# A minibinder against MORN repeat-containing protein 3 from Flavobacteriales

Target sequence: MKKILLICFLNIPLIFYSQSEGSCVSGDCENGVGSYLYSDGSIYDGSFINGVEDGIGTEILYDDQGMLTGVYQGEWEDGWPNGWGTEELFDENGYKLGTYVGEWKDGNYDGWGIWIGRDKFIEKGIWKDNELINEIR

Starting binder: SERLRIAAAIIDRSLKIFARRPPHKVAEAGEEYSEEQFQRERNALVEKLIAGYYAVRPDPDEIAALRRRYGLD

The structures and effects on binding described here are a model's predictions, plausible but never measured.

## The later turns of binder helix 1

The first design was p.Arg13Leu + p.Lys16Glu + p.Phe18Met. Binder Arg13 had paired with the target's Glu87, packed against its Leu61 and Trp104, and hydrogen-bonded to its Gly107 backbone. Lys16 had engaged target Asp40, Leu61 and the Tyr62 backbone, while Phe18 lay against target Trp80. Predicted recognition deteriorated sharply, and the model could not place the binder reliably. Removing salt bridges and putting a carboxylate near target Asp40 probably both hurt, though their shares could not be separated.

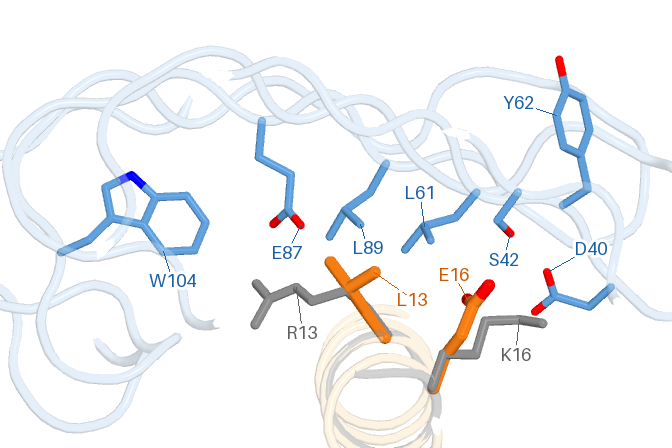
p.Arg13Leu and p.Lys16Glu laid onto the earlier pose near target Asp40, Leu61, Glu87 and Trp104, with old side chains gray, new ones orange and target residues blue. The close-ups each come from a single predicted structure, whose polar contacts are dashed; some don't hold up in repeat predictions, and the text doesn't count them.

In p.Lys16Glu + p.Arg20Glu + p.Arg21Phe, Lys16 changed again, along with Arg20, which had packed on target Tyr38 and paired with Glu59, and Arg21, which had grazed target Gly79. This variant showed a large loss in predicted affinity, again without a trustworthy pose. Glutamates facing an acidic surface were the likely trouble. The starting binder remained the running best.

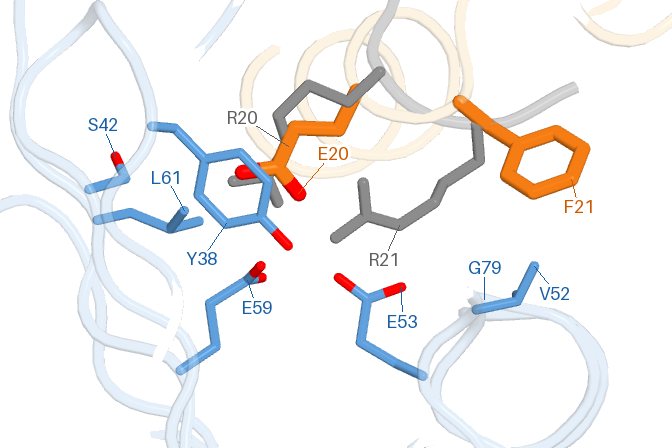
p.Arg21Phe and p.Arg20Glu laid onto the earlier pose near target Tyr38, Val52, Glu59 and Gly79.

## Binder helix 2 and the end of helix 1

The substitution p.Tyr53Met replaced a helix 2 tyrosine that only brushed target Glu131. Modelled binding strengthened, and this became the running best. Met53 packed against target Asn130, the backbones of binder Ala55 and Val56 hydrogen-bonded to target Glu131, and Val56 reached target Ile133. Salt bridges from binder Arg3 to target Glu123 and from Arg57 to Glu131 disappeared. In this background, methionine may have let the following loop settle against the target.

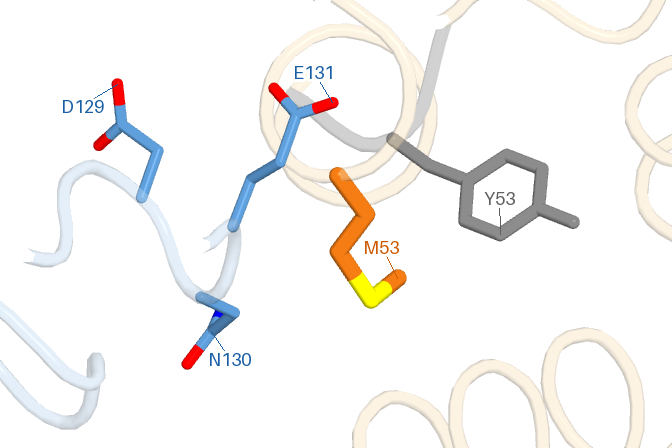
p.Tyr53Met beside target Asn130 and Glu131.

Next, p.Pro23Asp altered a proline at the end of helix 1 that had scarcely met target Ser18. On its own, it appeared neutral for predicted binding and was not kept. Asp23 found no lasting partner, which suggested a peripheral position.

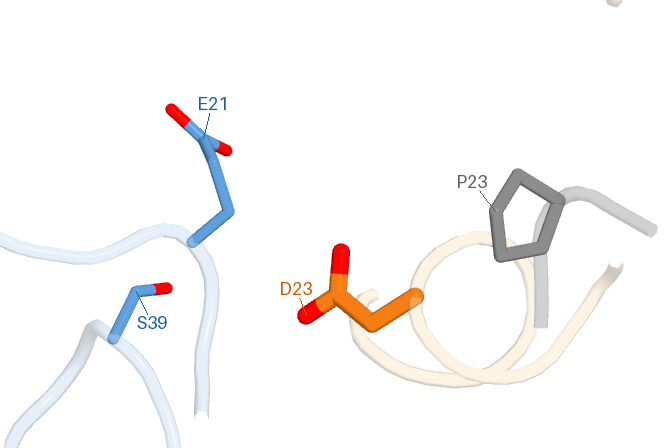
p.Pro23Asp with target Glu21 and Ser39, the old binder laid onto the new pose.

The design p.Pro22Phe + p.Tyr33Phe + p.Leu45Phe changed Pro22 and the loop residue Tyr33, neither in steady contact, and Leu45 of helix 2, which skimmed target Trp80. It was predicted to bind better than the running best and took its place. Phe22 stayed out of contact, but Phe33 packed on target Pro13 and Tyr17, and Phe45 on target Trp80. Binder Arg21 gained target Val52 and Asp78, and Arg69 paired with target Glu92, while helix 1 gave up packing on target Leu61 and Trp76. Added aromatic packing plausibly helped, but no substitution was tested alone.

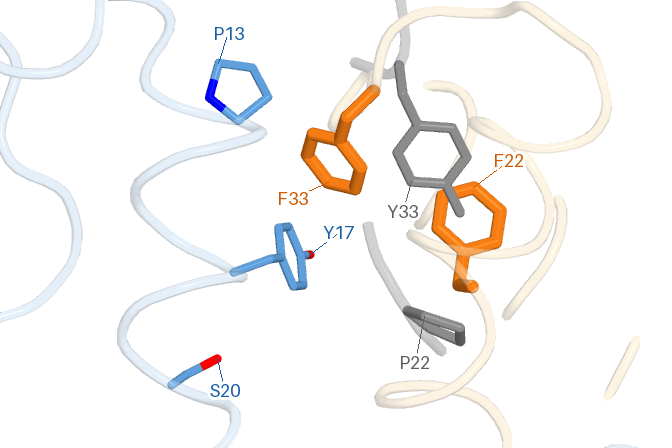
p.Tyr33Phe and p.Pro22Phe near target Pro13 and Tyr17.

## Binder helices 1 and 2 around the target's Asp129–Asn130 loop

With p.Ile10Val, the binder shortened a side chain that had rested on target Tyr109 and Asn130. Predicted recognition continued essentially unaltered, and isoleucine stayed. Val10 kept Asn130 but not Tyr109, so the latter contact seemed dispensable.

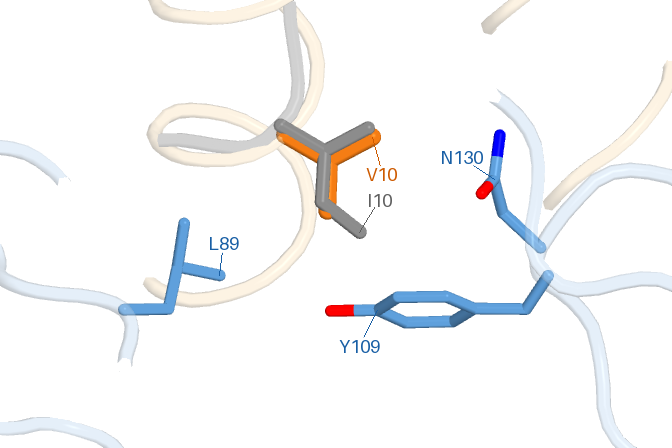
p.Ile10Val among target Leu89, Tyr109 and Asn130.

Then came p.Glu2Leu + p.Phe18Ile + p.Gly52Arg. Glu2 had formed a salt bridge with target Arg118, Phe18 by now only grazed target Trp80, and Gly52 lay lightly against target Lys128, Asp129 and Glu131. The variant suffered a large loss in computed affinity and was dropped. Leu2 barely reached target Leu97, Ile18 packed on Trp80, and Arg52 pressed on Asp129. The pose shifted, and binder Arg20 lost its hydrogen bond to target Tyr38. A long side chain in place of glycine may have pushed the binder aside, though the other substitutions could have contributed.

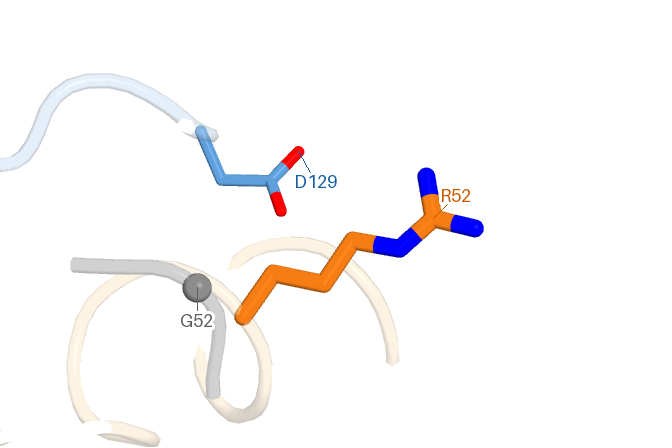
p.Gly52Arg beside target Asp129.

The design p.Ile10Met + p.Ile17Ala + p.Gly52Glu revisited Ile10 and Gly52 and trimmed Ile17, which had packed on target Trp80. Modelled binding weakened greatly, leaving the running best in place. Met10 added target Leu89 to its contacts, Ala17 still met Trp80, and Glu52 sat against the like-charged target Asp129. Repulsion was possible, but both charges at position 52 had now accompanied large losses, making bulk the simpler suspect.

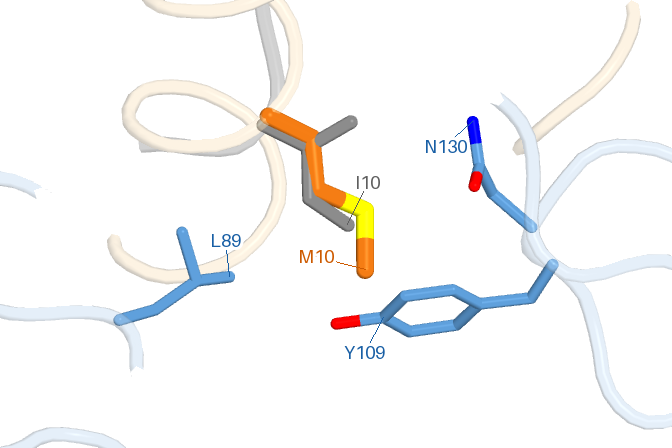
p.Ile10Met among target Leu89, Tyr109 and Asn130.

## Binder position 17 and the margins of the interface

In p.Ile17Arg + p.Met53Tyr + p.Glu62Asp, the old residues were Ile17 on target Trp80, Met53 on target Asn130, and Glu62 of helix 3, with no steady partner. Together the substitutions appeared neutral for predicted binding and were not adopted. Arg17 paired with target Glu59 and lay along Trp76, Trp80 and Pro81. Tyr53 kept Asn130, and Asp62 stayed out of contact. Arginine seemed suited to this aromatic, acidic patch, yet its extra contacts brought no net gain.

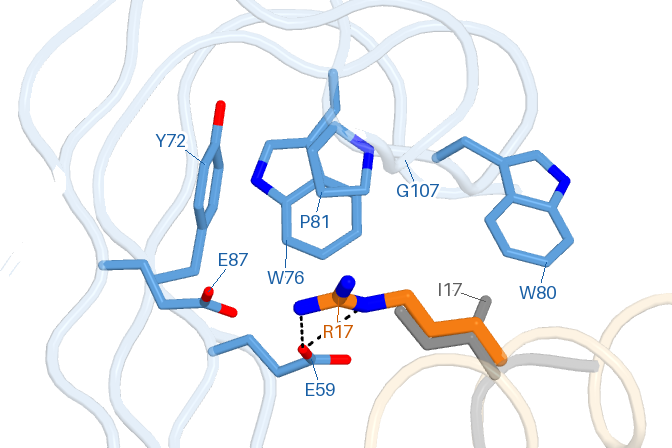
p.Ile17Arg with target Glu59, Trp76, Trp80 and Pro81.

The combination p.Glu2Gln + p.Tyr54His + p.Ala55Arg changed Glu2, the partner of target Arg118, along with Tyr54, which brushed target Glu131, and Ala55, whose backbone bonded to it. Predicted binding was equivalent to that of the running best, which stood. Gln2 only skimmed Arg118 and Leu97, His54 remained marginal, and Arg55 kept the backbone bond while pairing with target Asp129. That salt bridge may have offset those lost at binder positions 2, 3 and 69.

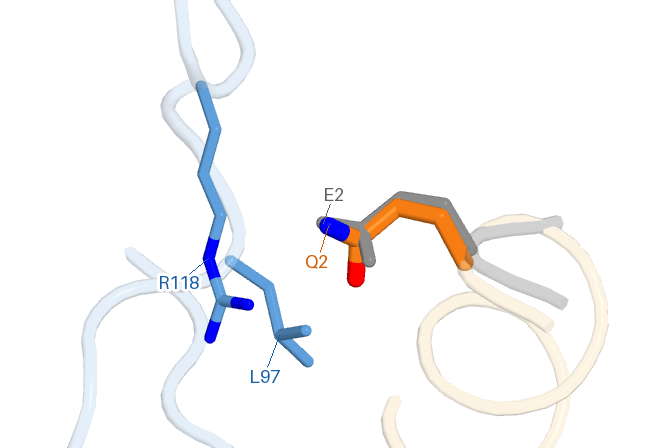
p.Glu2Gln near target Leu97 and Arg118.

The substitution p.Phe38Leu affected a helix 2 residue with no persistent target contact. Predicted recognition deteriorated, so phenylalanine stayed. Leu38 made no steady contact either, but binder Arg20 lost its hydrogen bond to target Tyr38, and Arg69 its salt bridge to target Glu92. No direct contact explained the loss; perhaps Phe38 supported the binder's own fold.

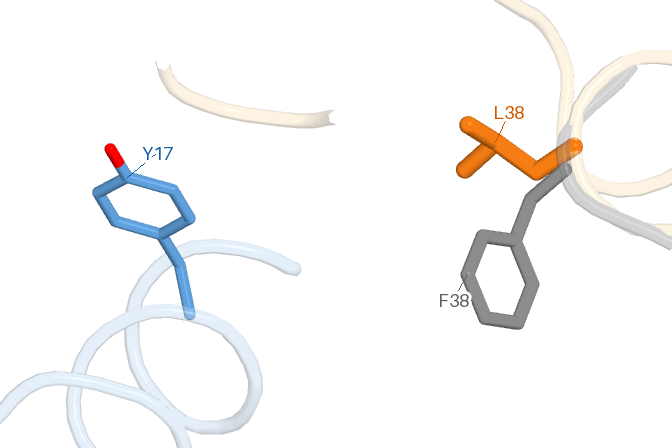
p.Phe38Leu near target Tyr17.

For p.Arg57Val, the old loop residue had bonded to target Glu131 through its backbone. The variant showed no appreciable change in computed affinity and was set aside. Val57 made the same bond, presumably because that needed no particular side chain.

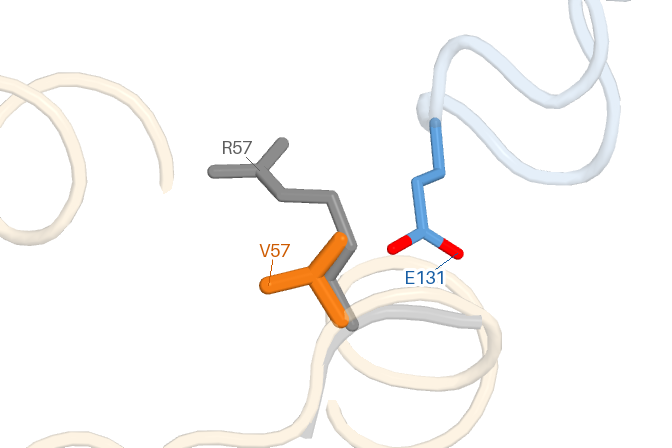
p.Arg57Val beside target Glu131.

## The contact faces of binder helices 1 and 2

With p.Arg20Pro, the binder gave up an arginine that had hydrogen-bonded and packed with target Tyr38 and paired with target Glu59. Modelled binding weakened, and the substitution was discarded. Pro20 held no steady contact, the pose moved, and binder Arg21 traded target Val52 and Asp78 for a hydrogen bond to Tyr38. The missing arginine contacts probably mattered, although proline could also have distorted the helix.

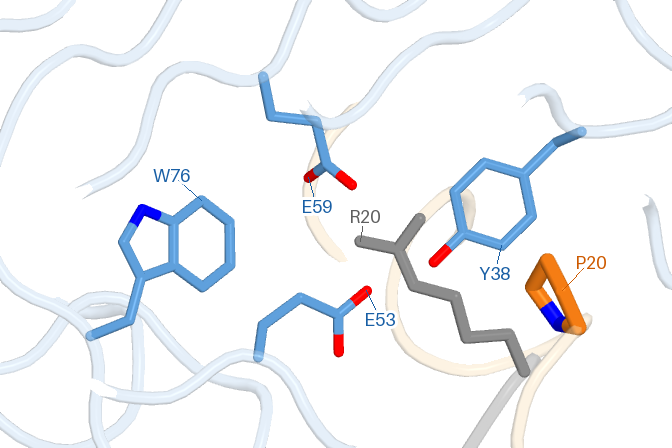
p.Arg20Pro with target Tyr38, Glu53, Glu59 and Trp76.

The design p.Ile17Leu exchanged the isoleucine on target Trp80 for its isomer. Alone, it appeared neutral for predicted binding, and Ile17 was retained. Leu17 packed on target Trp80 and Pro81, so the site seemed indifferent to where the side chain branched.

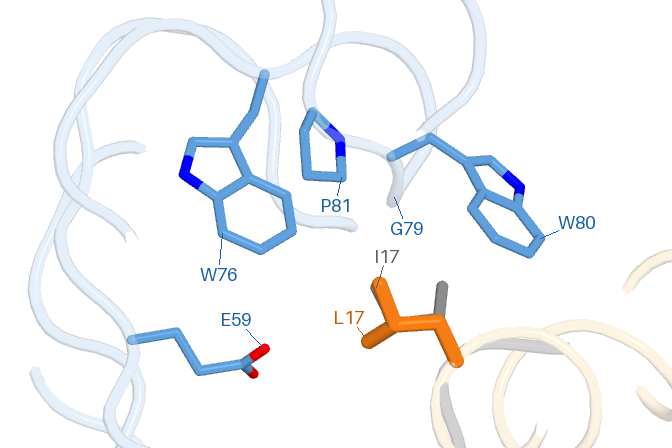
p.Ile17Leu beside target Trp76, Trp80 and Pro81.

Next, p.Met53Tyr by itself restored the original residue where methionine had packed on target Asn130. Predicted binding matched that of the running best, which kept methionine. Tyr53 now packed on Asn130 too. Methionine's earlier advantage therefore seemed to depend on background, and may have faded once the added phenylalanines helped seat the binder.

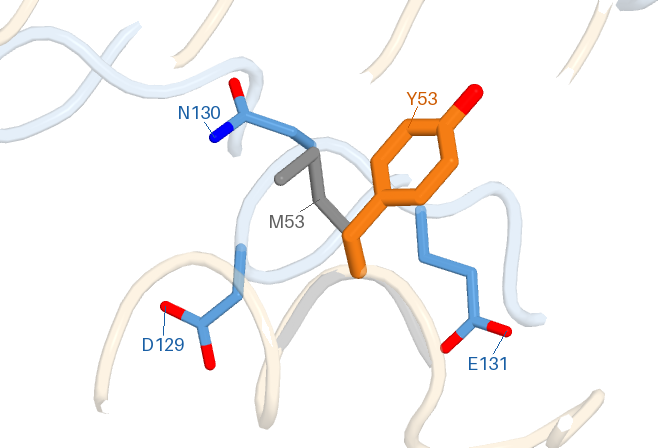
p.Met53Tyr beside target Asp129, Asn130 and Glu131.

The substitution p.Lys16Met removed the amine that had paired with target Asp40 and bonded to the target's Tyr62 backbone. Recognition was predicted to continue much as before, and lysine stayed. Met16 packed on target Leu61 and Tyr62, perhaps compensating for the polar contacts. Positive charge here thus looked optional, whereas glutamate had appeared only in designs with large predicted losses.

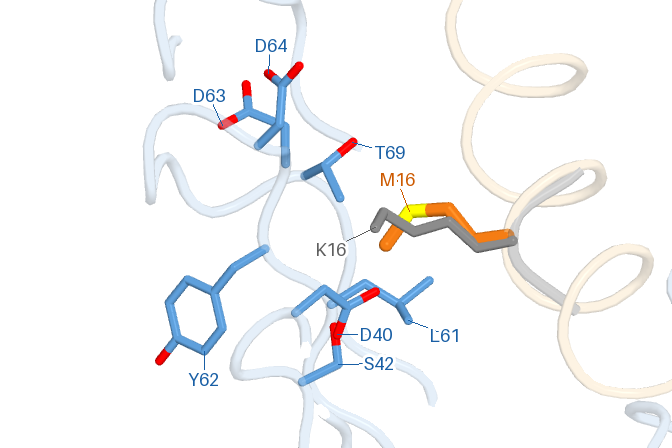
p.Lys16Met with target Asp40, Leu61 and Tyr62.

In p.Ile10Leu + p.Gly52Tyr + p.Met53Tyr, Ile10 had touched target Tyr109 and Asn130, Gly52 had skirted the target's Asp129 loop, and Met53 had rested on Asn130. The variant showed a large loss in predicted affinity and was not carried forward. Leu10 added target Leu89, Tyr52 pressed on Asp129, and Tyr53 merely brushed Glu131, while binder Ala55 lost its backbone bond to that glutamate. Since p.Met53Tyr alone had been neutral, crowding at position 52 seemed the likeliest cause, with a contribution from Leu10 not excluded.

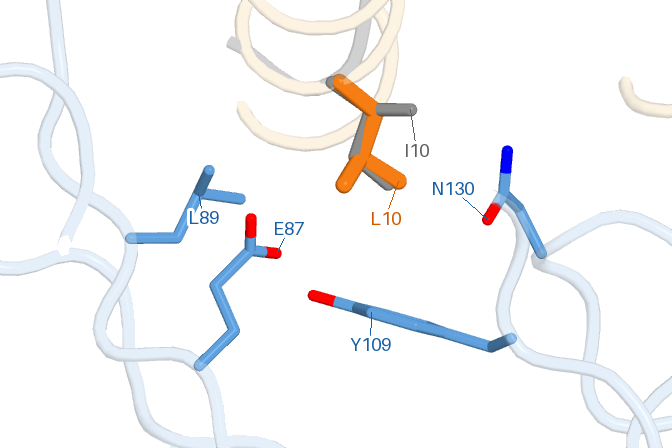
p.Ile10Leu among target Glu87, Leu89, Tyr109 and Asn130.

## The whole interface

The best design overall carried p.Pro22Phe + p.Tyr33Phe + p.Leu45Phe + p.Tyr53Met. It was predicted to bind far better than the starting binder, with a confidently modelled interface.

Final binder: SERLRIAAAIIDRSLKIFARRFPHKVAEAGEEFSEEQFQRERNAFVEKLIAGMYAVRPDPDEIAALRRRYGLD

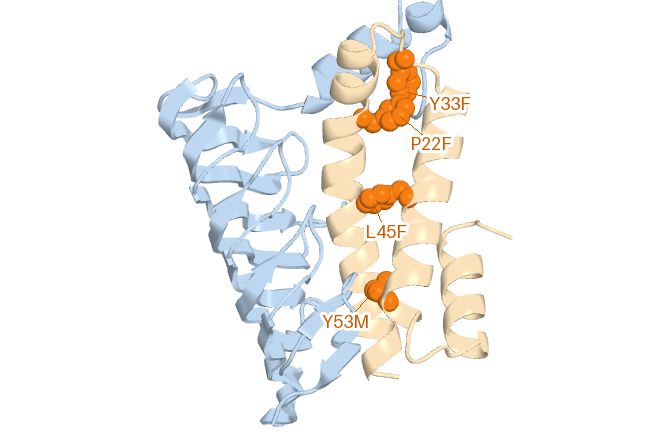
The final complex, with the target pale blue, the binder pale orange and side chains that differ from the start as orange spheres.

The predictions favored a basic face on helix 1 against the target's carboxylates: binder Arg13 at Glu87, Arg20 at Glu59 and Tyr38, and Arg21 at Asp78. Of these, only Arg20 was replaced in isolation. Binder position 16 accepted lysine or methionine. Nonpolar residues filled in the face, with Ile6 on target Leu97 and Trp115, Ala9 on target Leu89, isoleucine or valine at position 10, and isoleucine or leucine at 17, where arginine was also tolerated in combination.

Elsewhere, the predictions favored the set of phenylalanines that included Phe45 on target Trp80 and Phe33 on target Tyr17, although Phe33's contact with target Pro13 often vanished without penalty. They supported methionine at binder position 53, or tyrosine in the final background, followed by a loop whose backbone bonded to target Glu131.

They argued against proline at binder position 20, leucine in place of Phe38, and, from combined substitutions only, glutamate at 16 or 20. Every replacement of Gly52, whether basic, acidic or aromatic, accompanied a large predicted loss. None was tested alone, but the pattern favored keeping glycine where helix 2 passed the target's Asp129.